# Reading a nanobody interface, replacement by replacement

The target is a bacterial DUF4258 domain-containing protein.

Target sequence: MQYFFSEHVFRRMAERSFSPNTIKEVIQNGKTIKEYPDDTPYPSRLILGYDGNRPIHVVSAYDQDDDMEYIITVYEPDTQLWTSDFTKRRN

Starting nanobody, numbered sequentially rather than by an antibody scheme: EVQLLESGGGEVQPGGSLRLSCAASGFTVSDYTMSWYRQAPGKQREWVSIIFESGTTFYAESVKGRFTISRDNAKNTLYLQMSSLRAEDTAVYYCARHDDSFYSRYRKLKTYWGQGTLVTVKP

Folding the sequences together gives this model.
């Protein structure tokens, strides 16, 4: 698995908001909570994982031909916008 | 046509230095996100360093402080200056151009690869 981090994600990592290892662990071991199989140029997904008790959402697109995971964005889900388990948007 | 041609690889002793070059054609290097990856025998290709259109640079932790990515717009060339080389730096090094327009209507995600240049750090 090769990784590409967007400039936005790199800036978040430089600010120490997220570590590269945490993001890779979420990709590898997290729970896919939404899939976008028709996304172009590659299918993408929203993945939930944790850094200790801290919930982490990762949006990534996967290029299976190059085995490249494009990390589009990373954030801590807002409890005002997400259910308490962080898997569904609130109305 | 996008083309990337790496050069500057070779054999070097531990602690030595090399400068890798990636001559680009078909585009201007400063208009795109550019990076270096490497692949050691029997391992997956891994990210080494990146320079964004903005000029902002980042490095993998294993090379930080030893490697420097740069570009020369007059020569349309990307560089990787490597110093304090170690045996674990032995790999084929690849230049890459990334189209990473996540927020445009067309969401262009594409990586263009060079053919690679071999760096061997002797024991």
């Amino acid at each position: 698995m090769q990784y590409f981090f967007s400039e936005h994600v790199f800036r978040r990592m430089a600010e120490r908001s997220f570590s590269p290892n945490t993001i890779k662990e979420v990709i590898q071991n997290g729970k896919t909570i939404k899939e976008y199989p028709d996304d172009t140029p590659y299918p993408s997904r929203l993945i939930l994982g944790y850094d200790g008790n801290r919930p982490i959402h990762v949006v990534s697109a996967y290029d299976q031909d190059d085995d490249m995971e494009y990390i589009i964005t990373v954030y801590e889900p807002d409890t005002q916008l997400w259910t308490s388990d962080f898997t569904k948007r609130r109305n | 046509e996008v083309q990337l041609l790496e050069s500057g690889g070779g054999e070097v002793q531990p602690g030595g230095s090399l400068r890798l070059s990636c001559a680009a054609s078909g585009f201007t290097v400063s208009d795109y996100t550019m990076s270096w990856y490497r692949q050691a025998p029997g391992k997956q290709r891994e990210w080494v360093s990146i320079i964004f259109e903005s000029g902002t640079t980042f490095y993998a932790e294993s090379v930080k402080g030893r490697f420097t990515i740069s570009r020369d717009n007059a020569k349309n060339t990307l560089y990787l200056q490597m110093s304090s080389l170690r045996a674990e730096d032995t790999a084929v090094y690849y230049c890459a151009r990334h189209d990473d327009s996540f927020y445009s209507r067309y969401r262009k995600l594409k990586t263009y690869w060079g053919q690679g240049t071999l760096v061997t750090v002797k024991p």

Every structure and binding verdict here is a prediction from a modeled interface, not a measurement.

## 1. S54W and F58H

Q: In the binder's CDR2, S54 hydrogen-bonds to target E7 and F58 rests against target F10. Hypothetically, would S54W with F58H make binding worse or better?

A: Far worse, by prediction. The candidate has no reliable placement on the target. Tryptophan may be too bulky for serine's spot, and histidine may be too polar a partner for F10, but the two effects cannot be separated.

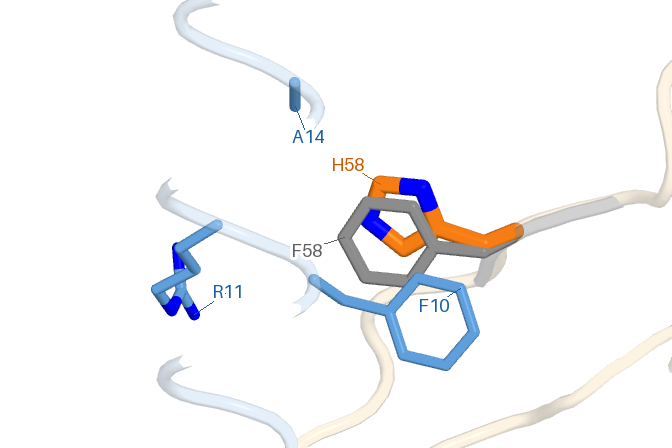
F58H overlaid on the earlier pose, with the old side chain gray, the new one orange, and target F10, R11 and A14 blue. The close-ups each come from a single predicted structure, whose polar contacts are dashed; some don't hold up in repeat predictions, and the text doesn't count them.

## 2. T33W and F52R

Q: Binder T33 in CDR1 touches target F4, while F52 in CDR2 covers target S6, E7 and F10. Where does T33W with F52R belong: stronger binder, weaker binder or no change?

A: A much weaker predicted binder. No convincing complex forms in the model. Crowding by tryptophan, or a charge where a flat ring lay, could be responsible.

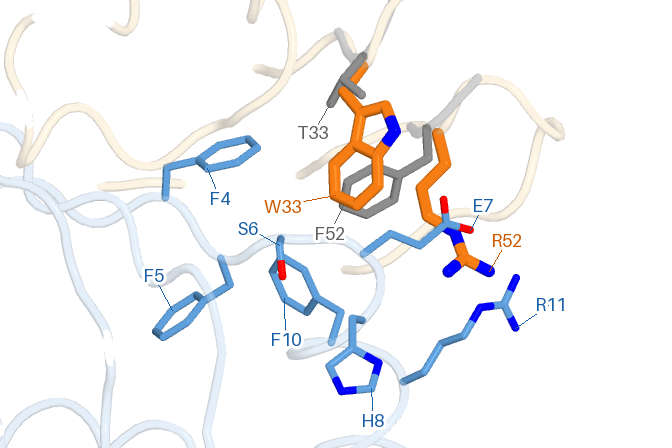
T33W and F52R overlaid on the earlier pose, near target F4, S6, E7 and F10.

## 3. D100Y

Q: Binder D100 in CDR3 lies against target F4. What is the expected effect of D100Y?

A: It is expected to enhance binding, and the candidate becomes the running best. Y100 keeps the F4 contact and reaches target S6, while binder T56 gains a hydrogen bond to target E7. An aromatic ring probably suits the nonpolar F4 better than a carboxylate does.

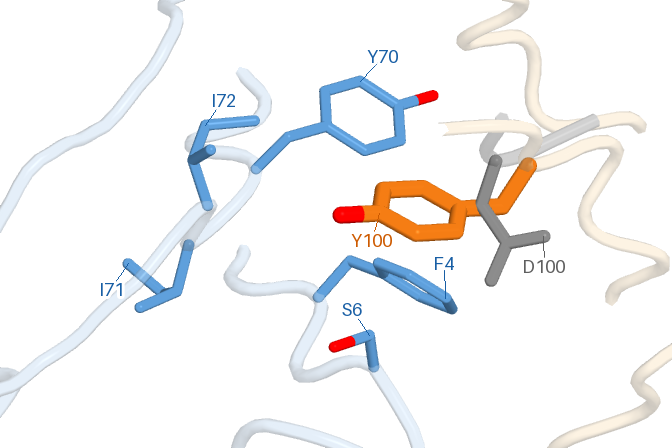
D100Y beside target F4, S6 and I72.

## 4. R107Y

Q: Binder R107 in CDR3 forms a salt bridge with target D39. Would R107Y make the running best bind worse or better?

A: Worse, in the model. Y107 touches target D39 and I72 and makes a backbone hydrogen bond with target T40, and binder R105 now meets target Y36. These gains apparently do not repay the lost charge pair.

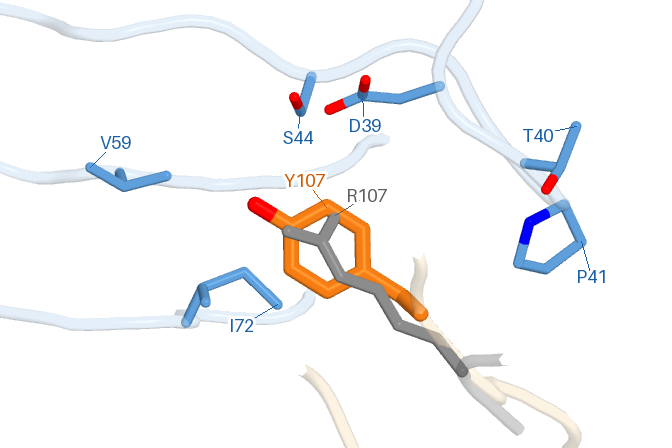
R107Y beside target D39, T40 and I72.

## 5. F58I and R107Y

Q: Binder F58 leans on target F10, and R107 pairs with target D39. Does F58I with R107Y give a stronger binder, a weaker one or no change?

A: A weaker predicted binder. I58 still reaches F10, but binder I50 no longer does. Y107 lies against target T40, P41 and A61 and hydrogen-bonds to the backbone of target Y42, while binder R105 takes up a salt bridge with D39. Since R107Y is unfavorable alone, the role of F58I is unclear.

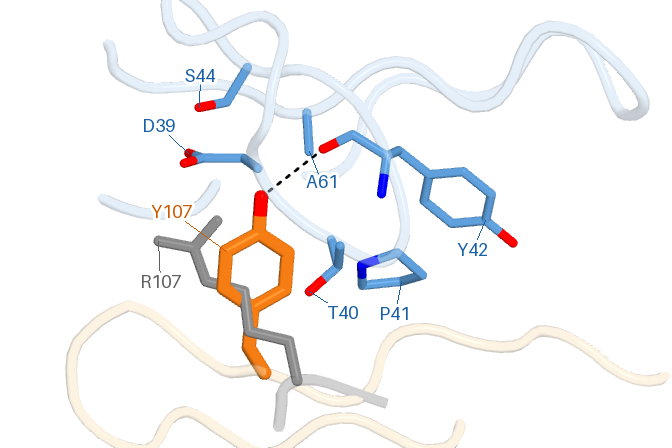
R107Y beside target T40, P41, Y42 and A61.

## 6. F52E and F58D

Q: Binder F52 and F58 both contact target F10, and F52 also meets target S6 and E7. What should we expect from F52E with F58D?

A: They are expected to diminish binding sharply. The model cannot place this candidate with confidence. Two acids likely make poor cover for F10, and E52 may also repel target E7.

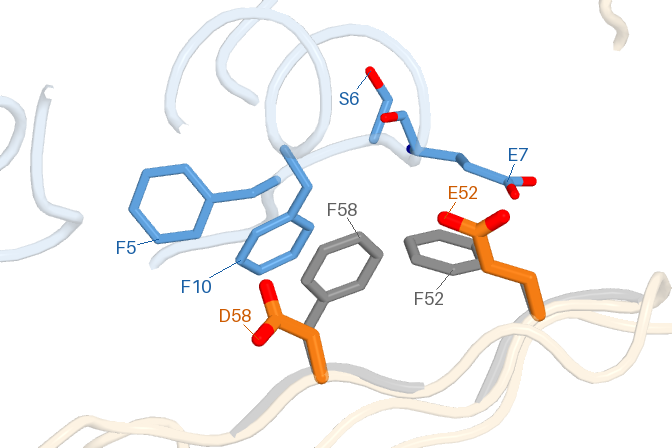
F52E and F58D overlaid on the earlier pose, near target S6, E7 and F10.

## 7. T111V

Q: Binder T111 in CDR3 touches target M68 and hydrogen-bonds to target Y70 through both backbone and side chain. Would T111V make binding worse or better?

A: The prediction is worse. V111 keeps M68 but loses both bonds to Y70. In the binder's framework, Y37 loses its bond to the backbone of target Y3, and W113 parts from target Q2. Valine has nearly threonine's shape, so the missing hydroxyl is the likely cause.

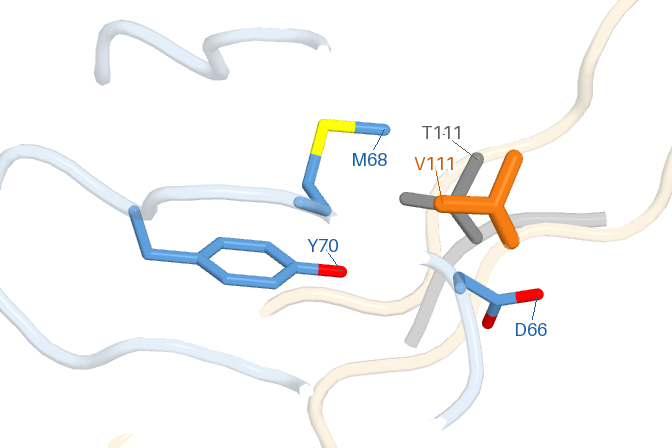
T111V beside target D66, M68 and Y70.

## 8. F58I and H98F

Q: Binder F58 contacts target F10, and H98 in CDR3 sits against target F4. Which bin fits F58I with H98F: stronger, weaker or unchanged?

A: Far weaker, as computed. No trustworthy binding arrangement emerges. Candidate 5 still docks with F58I, which casts suspicion on H98F, though this pairing does not isolate it.

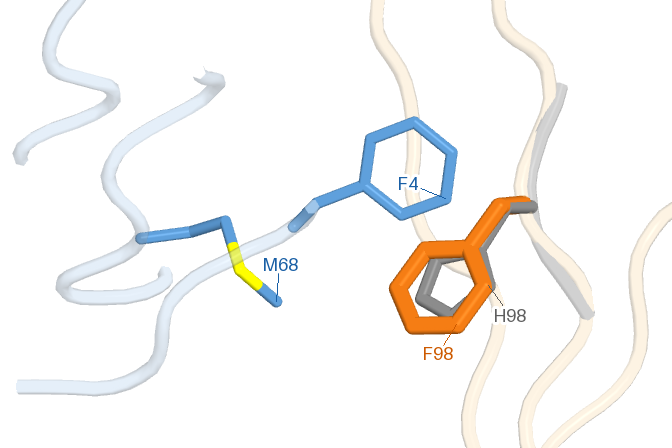
H98F beside target F4 and M68.

## 9. H98L

Q: Binder H98 presents its ring to target F4. What is the expected effect of H98L alone?

A: It is expected to diminish binding greatly, leaving no dependable pose. Both candidates with a more hydrophobic residue here fare badly, suggesting that histidine's particular shape or polarity matters. The F4 contact alone does not explain why.

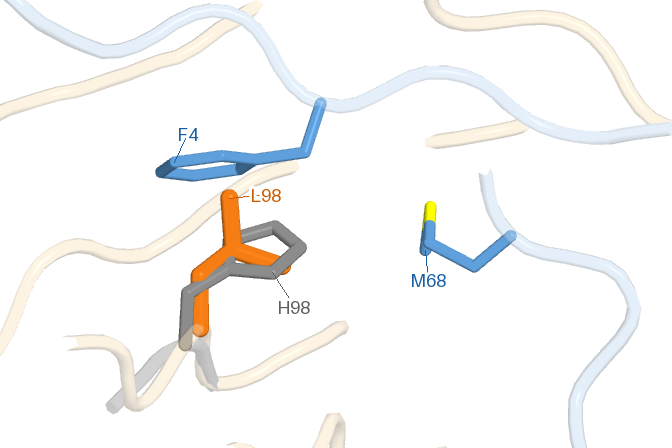
H98L overlaid on the earlier pose, near target F4 and M68.

## 10. F102G

Q: In the running best, CDR3 residue F102 rests on target I72. Hypothetically, would F102G make binding worse or better?

A: Better, by prediction, so F102G joins D100Y in the running best. G102 only grazes I72, but binder Y100 now reaches it, and binder R105 settles against target D39 in a salt bridge. Removing the ring may give the loop room or flexibility to seat its other residues.

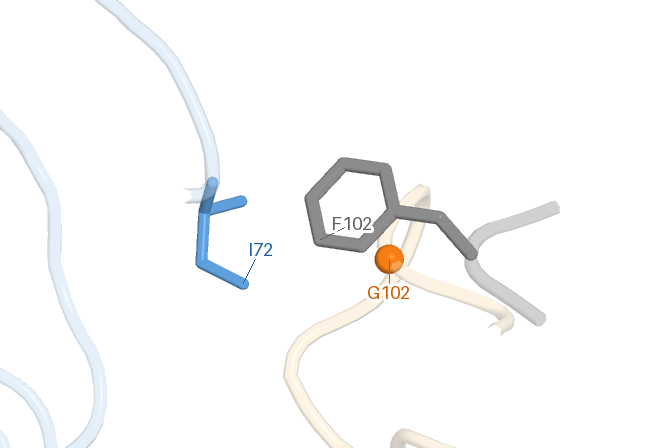
F102G beside target I72.

## 11. R105F and R107L

Q: In CDR3, R105 and R107 each form a salt bridge with target D39 and a backbone hydrogen bond with target T40. R105 also touches target Y36, and R107 target I72. Is the candidate with R105F and R107L stronger, weaker or unchanged?

A: Much weaker in predicted binding. F105 holds no lasting contact, and L107 keeps only I72. Binder Y100 loses I72 and binder Y106 loses T40, although the backbone of binder L109 gains a bond to target Y42. Leaving D39 without either positive partner is a plausible cause.

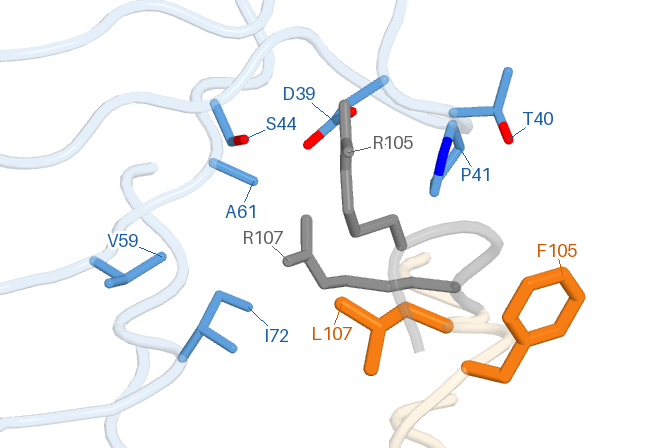
R105F and R107L with target D39, T40 and I72.

## 12. R105Y

Q: Binder R105 engages target Y36, D39 and T40. How is R105Y expected to affect binding?

A: It is expected to diminish it. Y105 merely brushes T40, and binder Y100 slips off target I72. Neither aromatic residue tried here reproduces arginine's contacts, probably because this acidic spot favors a long, positive side chain.

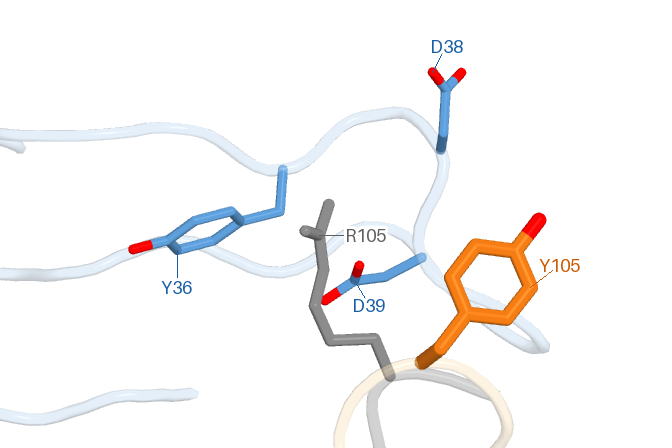
R105Y with target Y36, D38 and D39.

## 13. R107L

Q: Binder R107 engages target D39, T40 and I72. Would R107L alone make binding worse or better?

A: Worse, as modeled. L107 keeps the T40 backbone bond and the I72 contact but cannot form the salt bridge. Binder L109 gains a backbone bond to target Y42, while binder Y106 loses T40. With so much preserved, the missing charge is the likeliest explanation.

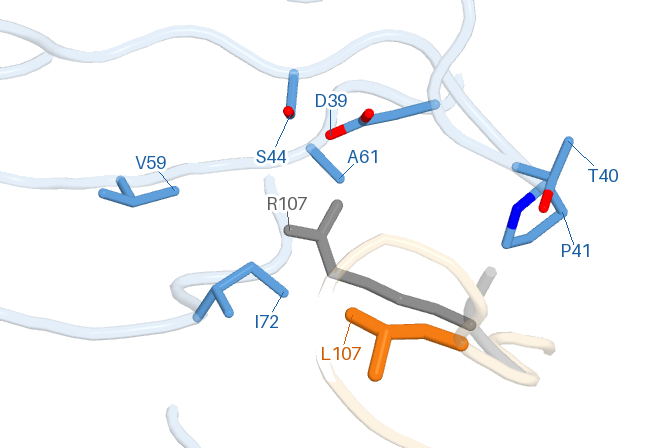
R107L beside target D39, T40 and I72.

## 14. F52N

Q: Binder F52 spans target S6, E7 and F10. How would you sort F52N: stronger binder, weaker binder or no change?

A: A far weaker predicted binder, whose position on the target is uncertain. Asparagine is neutral, so trouble here does not require a new charge. All three candidates that alter F52 lose its broad nonpolar ring, which probably anchors CDR2.

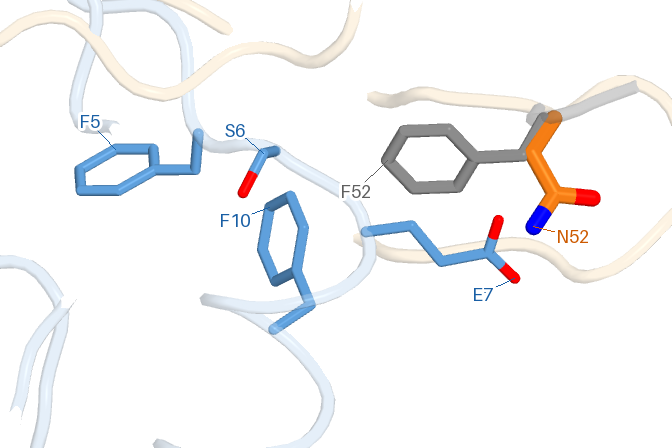
F52N overlaid on the earlier pose, near target S6, E7 and F10.

## 15. R107I

Q: Binder R107 pairs with target D39, bonds to target T40 and touches target I72. What is the expected effect of R107I?

A: It is expected to diminish binding severely. I107 retains only I72. Binder Y100 loses I72, and binder R105 loses its T40 bond and its close fit against D39. Isoleucine branches nearer the backbone than leucine does, so it may distort the loop as well as remove the charge.

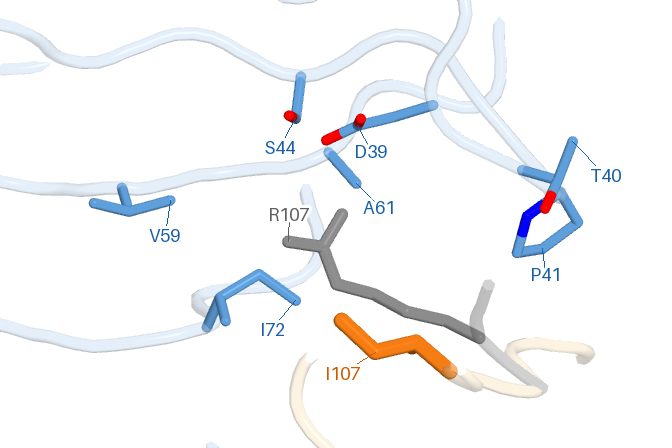
R107I beside target D39, T40 and I72.

## 16. T56S and Y106Q

Q: In the running best, T56 in CDR2 only skims target E7, and Y106 in CDR3 lies against target T40. Would T56S with Y106Q make binding worse or better?

A: Better, the model predicts, and both replacements enter the running best. S56 hydrogen-bonds to target E7 and R11, while Q106 hardly meets T40. Serine may aim its hydroxyl more freely without threonine's methyl group, but neither replacement is tested alone.

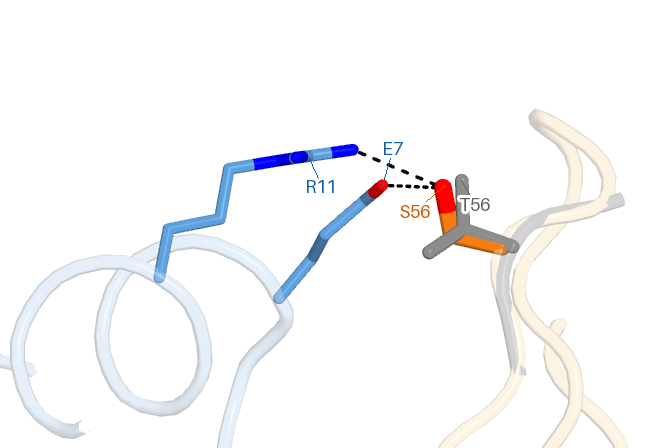
T56S beside target E7 and R11.

## The resulting design

The best design overall is candidate 16, carrying T56S, D100Y, F102G and Y106Q. It is predicted to bind far better than the start, with a confidently modeled interface.

Final sequence: EVQLLESGGGEVQPGGSLRLSCAASGFTVSDYTMSWYRQAPGKQREWVSIIFESGSTFYAESVKGRFTISRDNAKNTLYLQMSSLRAEDTAVYYCARHDYSGYSRQRKLKTYWGQGTLVTVKP

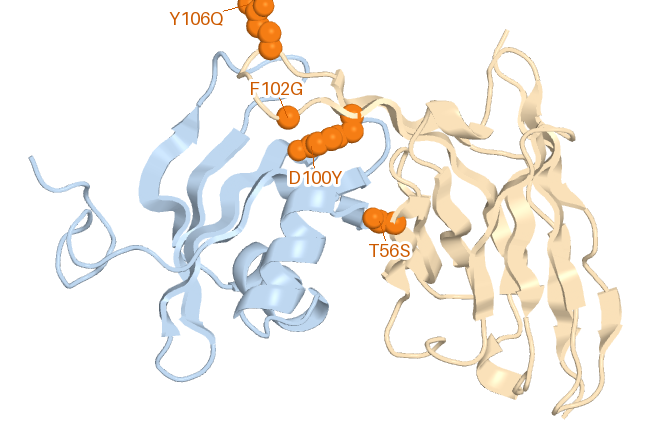
The whole final complex, with the target pale blue, the binder pale orange and side chains that differ from the start as orange spheres.

## What this target wants from a binder

The predictions favor rings against the target's F4 and F10. On the binder, that means keeping F52 and H98 and choosing tyrosine over aspartate at 100. F58 also covers F10, though it is never varied alone. Nearby, small hydroxyl side chains at binder positions 54 and 56 supply hydrogen bonds to the target's helix at E7 and R11.

Along CDR3, the predictions favor arginine at both 105 and 107 for target D39, and threonine at 111 for target Y70. Glycine is preferred to phenylalanine at 102, apparently because its neighbors then fit better.

They disfavor polar or charged replacements for binder F52, a purely hydrophobic residue at 98, loss of the hydroxyl at 111, and trading either arginine for an uncharged side chain, even one that makes new contacts.